Designing a minibinder for a pentapeptide repeat protein

The target is a pentapeptide repeat-containing protein from Nostocaceae, or possibly one domain of it.

Target sequence: MSQHLSSKELGELFFEIDSQPSLKLSELAKTAGLSLAEDYIGADLSDEDLSEDNLSNANFTGANLSNAKLHKTNLSGAILNNADLRNANLSDSNLSDTDLSNANLSGANLFHANLNNSNLKNANLRLR

Starting binder, 81 residues: SILEEALEEAEEVIEEEASEEDKEKFREFAKSLREVDKDALEGRKSLLIKFIVRLLEIKGLDEEVIASVLNIFLKKYYIRR

Modelled complex:
């Protein structure tokens, strides 16, 4: 049976979805058979809402996470080497045991972030 | 367009592996997705992905087909490989 949606129904669906919380990247990756440890090197995640997700041990080497919302996100053990995190909201995030070497964190919000045992060699931490 | 590239790739997978019922459901999904204003979605990847997931569920495609289609769209929009 065809389940064609009218333009009005598509518009209503779009509005409903726009009001919902973001899907968890961890769940999208799992559903799609993608590995956070392998498949997101160099990924473009700029402006994405990744808040409250579990992204532990993800490999985001060279990824664009500029302006991303990462509030309360678990990034423990993640590889963020050379990542672009400019203006990202990392408040209350877990960044313990991360590799942030050469990352650009300028303008990032790190209020209450856990940076225990993280590698910040050559990271850019300039305020706005 | 990235949307058309993703749809073309998904169509190839669907033609090769899906049941005839799921091929028809995918055609309805593709038609609906093409009716969405692409300019309104440009730069709003998470919203587009949310819309794609919900639309695939509404059309009632098999879970394995949904996973394959989502894999293609995530690669095109986030991973670009």
């Amino acid at each position: 049976m065809s389940q064609h949606l009218s333009s009005k129904e598509l518009g209503e669906l779009f509005f409903e979805i726009d009001s919902q919380p973001s899907l968890k990247l961890s769940e999208l990756a799992k559903t799609a058979g993608l590995s956070l440890a392998e498949d997101y090197i160099g990924a473009d995640l700029s402006d994405e809402d990744l808040s409250e997700d579990n992204l532990s041990n993800a490999n985001f080497t060279g990824a664009n996470l500029s302006n991303a919302k990462l509030h309360k996100t678990n990034l423990s053990g993640a590889i963020l080497n050379n990542a672009d995190l400019r203006n990202a909201n990392l408040s209350d995030s877990n960044l313990s045991d991360t590799d942030l070497s050469n990352a650009n964190l300028s303008g990032a919000n790190l209020f209450h972030a856990n940076l225990n045992n993280s590698n910040l060699k050559n990271a850019n931490l300039r305020l706005r | 367009s990235i949307l058309e590239e993703a749809l073309e790739e998904a169509e190839e997978v669907i033609e090769e592996e899906a049941s005839e019922e799921d091929k028809e459901k995918f055609r309805e999904f593709a038609k609906s997705l093409r009716e969405v204003d692409k300019d309104a979605l440009e730069g709003r990847k998470s919203l587009l992905i949310k819309f794609i997931v919900r639309l695939l569920e509404i059309k009632g495609l098999d879970e394995e087909v949904i996973a394959s289609v989502l894999n293609i769209f995530l690669k095109k929009y986030y991973i670009r490989r």

The site combines a largely hydrophobic helical surface (target L10, L13, F14, I17, L25, L28, A32) with loops bearing both greasy residues (L5, L23, L34) and acids (D39, D44, E48). All structures and binding effects here are computed, not measured. Each design is compared with the template, the top-ranked sequence up to that point.

1. What does F51I do in binder helix 3? It is predicted to be tolerated, and the template stays. Phenylalanine touches target L13, F14 and I17. The smaller isoleucine keeps F14 and I17 while binder L55 takes over L13, which may compensate.

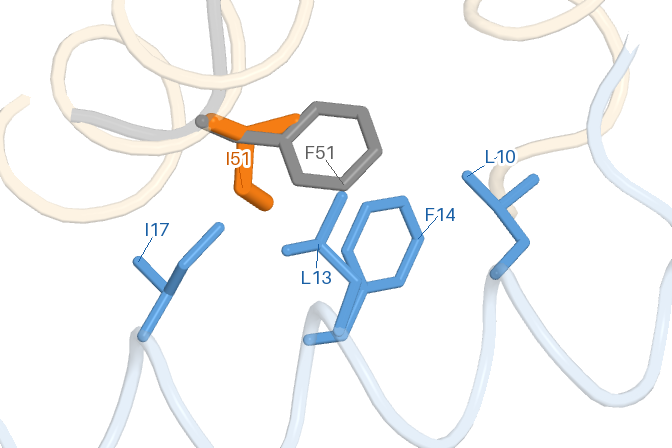
F51I near target L10, L13, F14 and I17, with the old side chain gray, the new one orange and target residues blue. Throughout, dashed lines are the polar contacts of just the one model drawn; only those that persist from model to model count as bonds in the text.

2. How does N71F, in helix 4, fare? It ranks worse. Asparagine hydrogen-bonds to the backbone of target A32. Phenylalanine reaches target L34 instead but cannot form that bond, and the greasy contact seems a poor exchange.

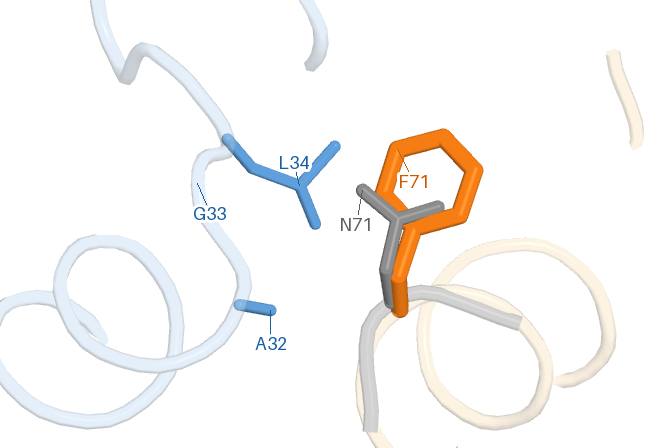
N71F with target A32, G33 and L34.

3. What happens with F51I+V53K, both in helix 3? The pair is predicted to be severely damaging, and no reliable complex emerges. Since F51I alone is tolerated, suspicion falls on V53K, which puts a charge where valine rests against hydrophobic target L23.

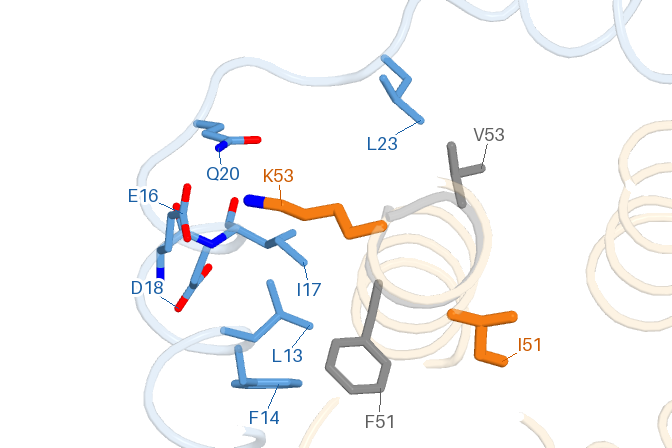
F51I+V53K laid onto the earlier design's pose, near target L13, F14, I17 and L23.

4. Does I52V, also in helix 3, matter? It is predicted to be advantageous and becomes the template. Neither residue touches the target consistently, so the contacts do not explain the gain.

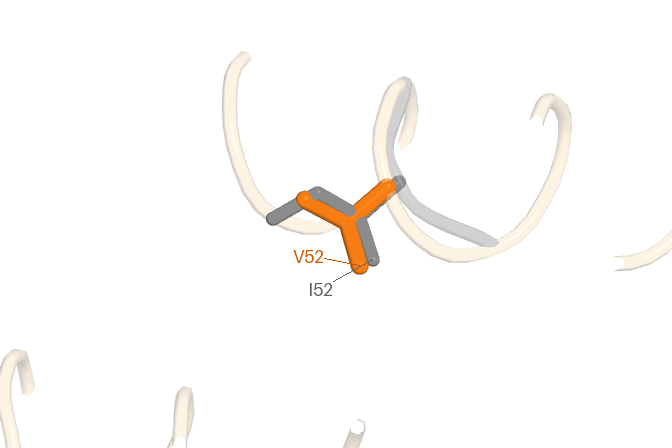
I52V, with no target residue close enough to draw.

5. What about Y78R+R81N, near the binder's C-terminus? The calculation strongly disfavors it. Tyrosine lies against target L25, L45 and E48 and hydrogen-bonds to E48, whereas arginine keeps only the backbone bond to target D44. Binder N81 finds the backbone of target I41, but the binder repositions and K50 loses backbone bonds. Removing the ring is a plausible, though not isolated, cause.

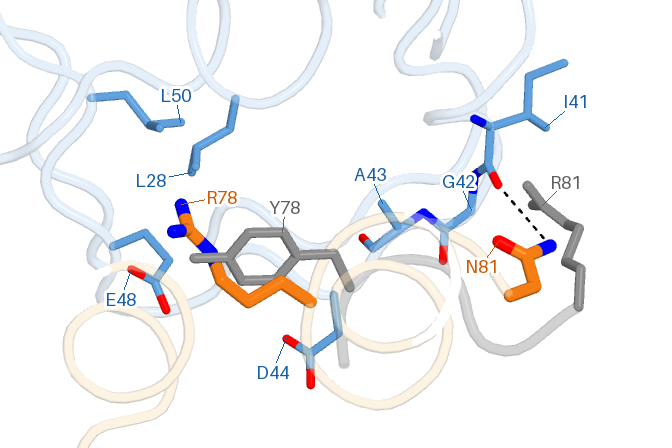
Y78R+R81N near target L28, I41, D44 and E48.

6. How does E35A+K45L, in helices 2 and 3, compare? It is predicted to bind much more weakly. Alanine only grazes target L10, which glutamate leaned on. Leucine gives up lysine's salt bridge and backbone hydrogen bond with target D44, and probably suits this acidic loop poorly, though either substitution could contribute.

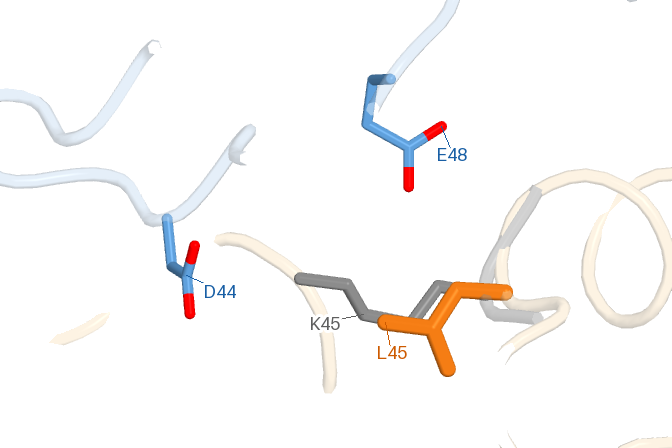
K45L with target D44 and E48.

7. What follows from F51I+L55Y in helix 3? This design ranks better, and both substitutions join the template. Binder I51 touches only target F14, while Y55 settles against target L13, which leucine merely brushed. Binder K50 and R54 gain hydrogen bonds to target D18 and Q20, respectively. The new ring may fill space the old one vacates, but L55Y is not tested alone.

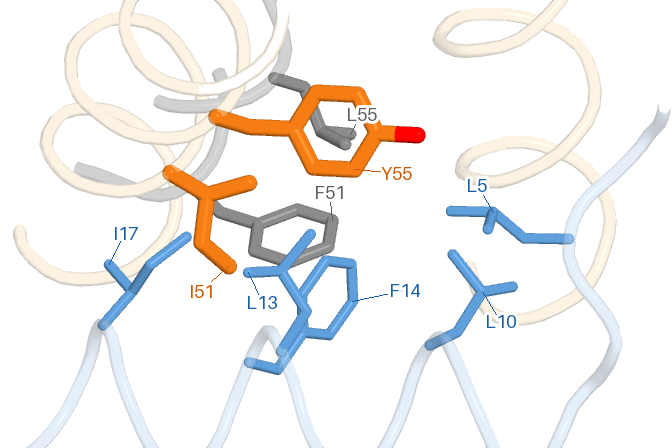
F51I+L55Y with target L5, L10, L13, F14 and I17.

8. What is the effect of E24H+S46E, in helices 2 and 3? It is predicted to diminish binding sharply. Histidine makes only a glancing contact with target Q3. Glutamate hydrogen-bonds to target S22, but brings negative charge to a position beside target E48, where repulsion may contribute. Binder Y78 also loses target L25, and binder R80 its salt bridge to target D44.

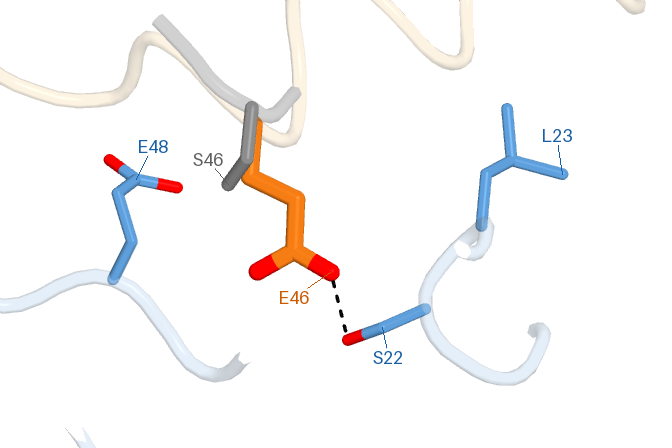
S46E with target S22, L23 and E48.

9. Does Y55F change the picture? It ranks about level with the template, which keeps tyrosine. Phenylalanine retains target L13 and adds L5, suggesting that the ring does the work and the hydroxyl is dispensable.

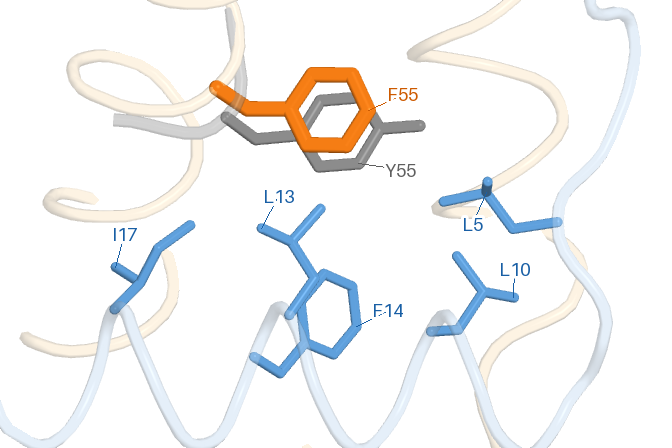
Y55F with target L5, L10, L13, F14 and I17.

10. How is K50R, in helix 3, judged? The calculation disfavors it. Lysine hydrogen-bonds to the backbone of target I17, D18 and Q20 at the end of a helix. Arginine keeps the charge but loses D18, and binder R54 lets go of target Q20. Lysine's compact tip may fit this cluster of carbonyls more neatly.

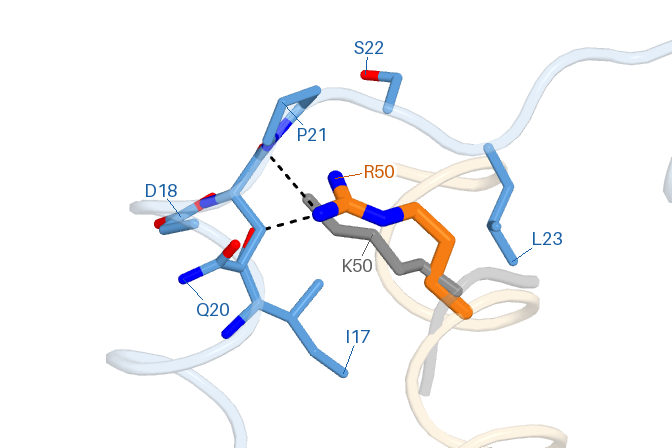
K50R with target I17, D18, Q20 and L23.

11. What does K59Y bring to helix 3? Predicted binding is essentially unchanged, and the template stays. In this template lysine has no lasting target contact, and tyrosine only skims target Q3 and L5, so the position appears peripheral.

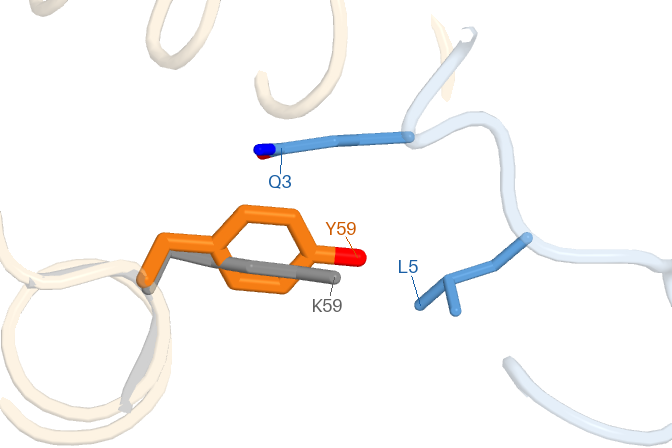
K59Y with target Q3 and L5.

12. Where does K50D+V53A rank? It ranks worse. Aspartate bonds to the backbone of target L23 but abandons I17, D18 and Q20, as expected of a short acid that cannot donate hydrogen bonds to carbonyls. Alanine scarcely reaches target L23, which valine covered. Both losses may count.

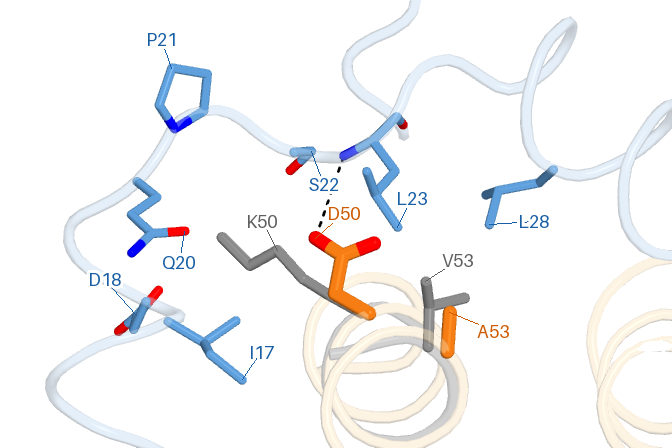
K50D+V53A near target I17, D18, Q20, L23 and L28.

13. What comes of V36K+Y78L, in a loop and helix 4? The pair is predicted to be highly damaging, with no dependable binding arrangement. Valine lay lightly against target L10 and F14, an awkward setting for a charge. Leucine lacks the ring and hydroxyl that tyrosine offered target L25, L45 and E48. Either could be responsible.

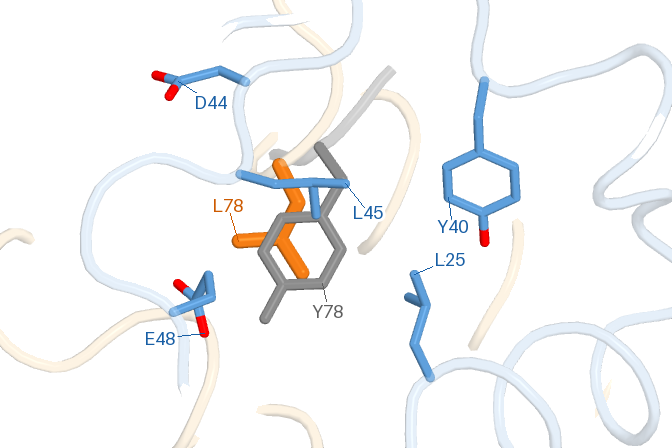
Y78L laid onto the earlier design's pose, near target L25, Y40, D44, L45 and E48.

14. How does K31R+S46G, in helices 2 and 3, turn out? It is predicted to boost binding, and both substitutions are carried forward. Arginine just brushes target H4, while glycine's backbone hydrogen-bonds to target E48. Binder K45 trades its bond to the target D44 backbone for one to target S46 and adds a salt bridge with E48. Removing the serine side chain may let the acidic loop approach, although the pair is not separated.

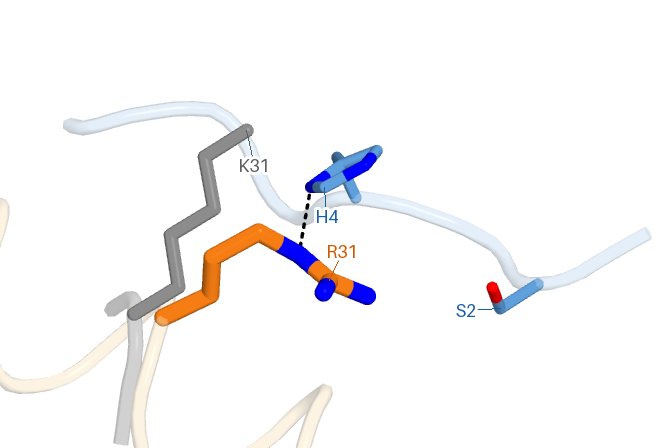
K31R with target S2 and H4.

15. What about R44P+A67H, in a loop and helix 4? This design ranks far worse. Proline forfeits arginine's salt bridge to target D18 and may constrain the loop, while histidine touches target T31 just as alanine did. Binder S32, L33 and V36 also leave target L10 and F14. R44P looks the likelier cause, but is not isolated.

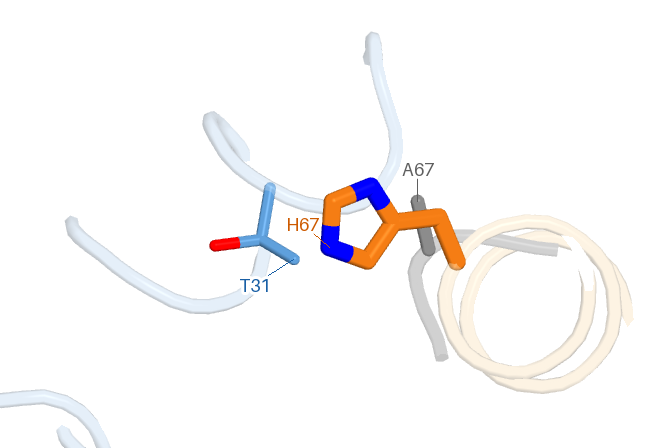
A67H with target T31.

16. What does K45H+Y55E do to helix 3? It is predicted to bind far more weakly. Histidine, shorter and mostly neutral, loses the salt bridges to target D44 and E48. Glutamate makes no stable contact where tyrosine covered target L5 and L13. A charge pairing and a hydrophobic contact vanish together, so their shares are unknown.

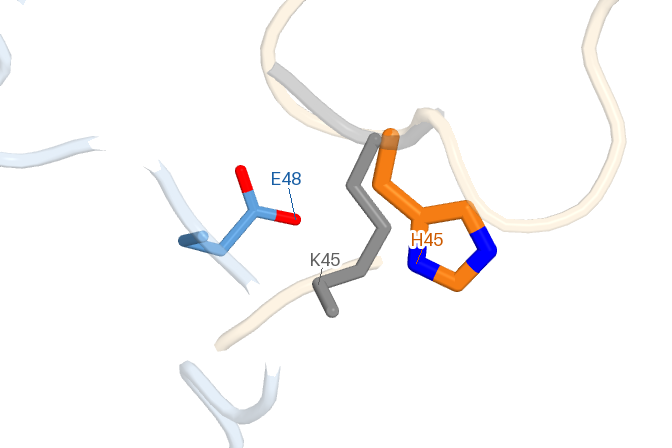
K45H with target E48, the old binder laid onto the new pose.

17. How does I79R, in helix 4, perform? It is strongly disfavored by the calculation. Arginine gains a salt bridge and a backbone hydrogen bond with target D39, but gives up isoleucine's contacts with target L34 and Y40. Binder contacts with target L10 and F14 slip too. An exposed ion pair apparently cannot replace the hydrophobic fit.

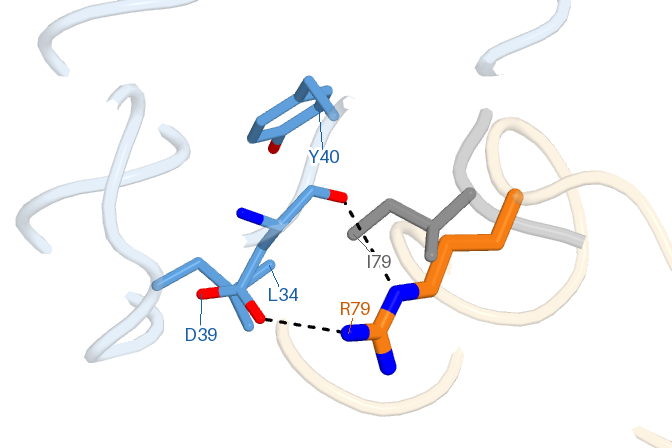
I79R with target L34, D39 and Y40.

18. What results from L70Q+N71Y in helix 4? It ranks much worse, and the modelled docking becomes unreliable. Glutamine puts a polar group where leucine nestled among target L28, T31 and A32. Tyrosine removes the asparagine that bonded to the A32 backbone, echoing N71F. Both probably hurt.

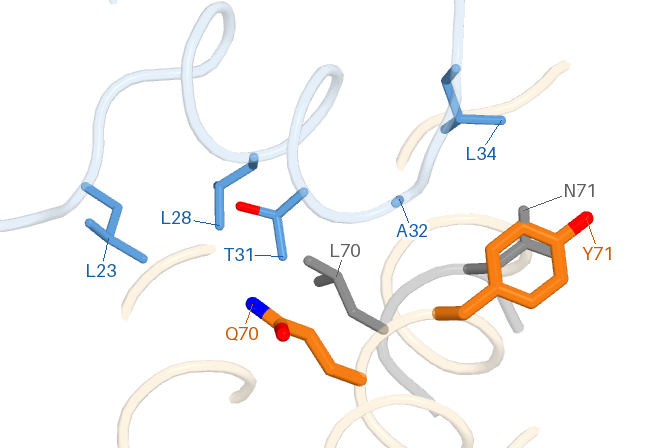
L70Q+N71Y near target L28, T31, A32 and L34.

The best design overall is design 14, carrying K31R+S46G+F51I+I52V+L55Y. It is predicted to bind far more tightly than the start, with a confidently modelled interface.

Final sequence: SILEEALEEAEEVIEEEASEEDKEKFREFARSLREVDKDALEGRKGLLIKIVVRYLEIKGLDEEVIASVLNIFLKKYYIRR

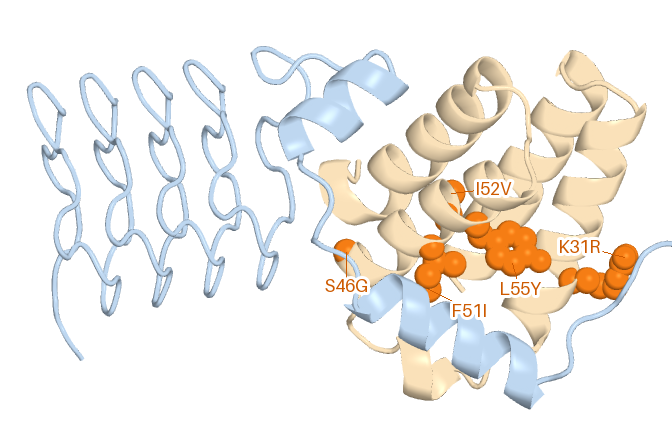
The final complex, with the target pale blue, the binder pale orange and side chains that differ from the start as orange spheres.

The predictions favor hydrophobic coverage from binder helices 3 and 4. Helix 3 offers I51 to target F14, an aromatic ring at 55 to target L5 and L13, and V53 to target L23. Helix 4 offers L70 to target L28 and A32, Y78 to target L25 and L45, and I79 to target L34 and Y40. Valine is preferred to isoleucine at binder 52, for reasons the contacts do not reveal.

The favored polar contacts are specific: binder K50 at the backbone of target I17, D18 and Q20, binder N71 at the target A32 backbone, and binder R44 opposite target D18. Binder K45, with glycine at 46, faces target D44 and E48.

The calculations argue against charged or polar replacements at binder 53, 55, 70 and 79, an acid at 46, aromatics at 71, and giving up R44, K45, K50 or Y78. Much of this rests on paired substitutions; the clearest single-substitution evidence supports keeping K50, N71 and I79.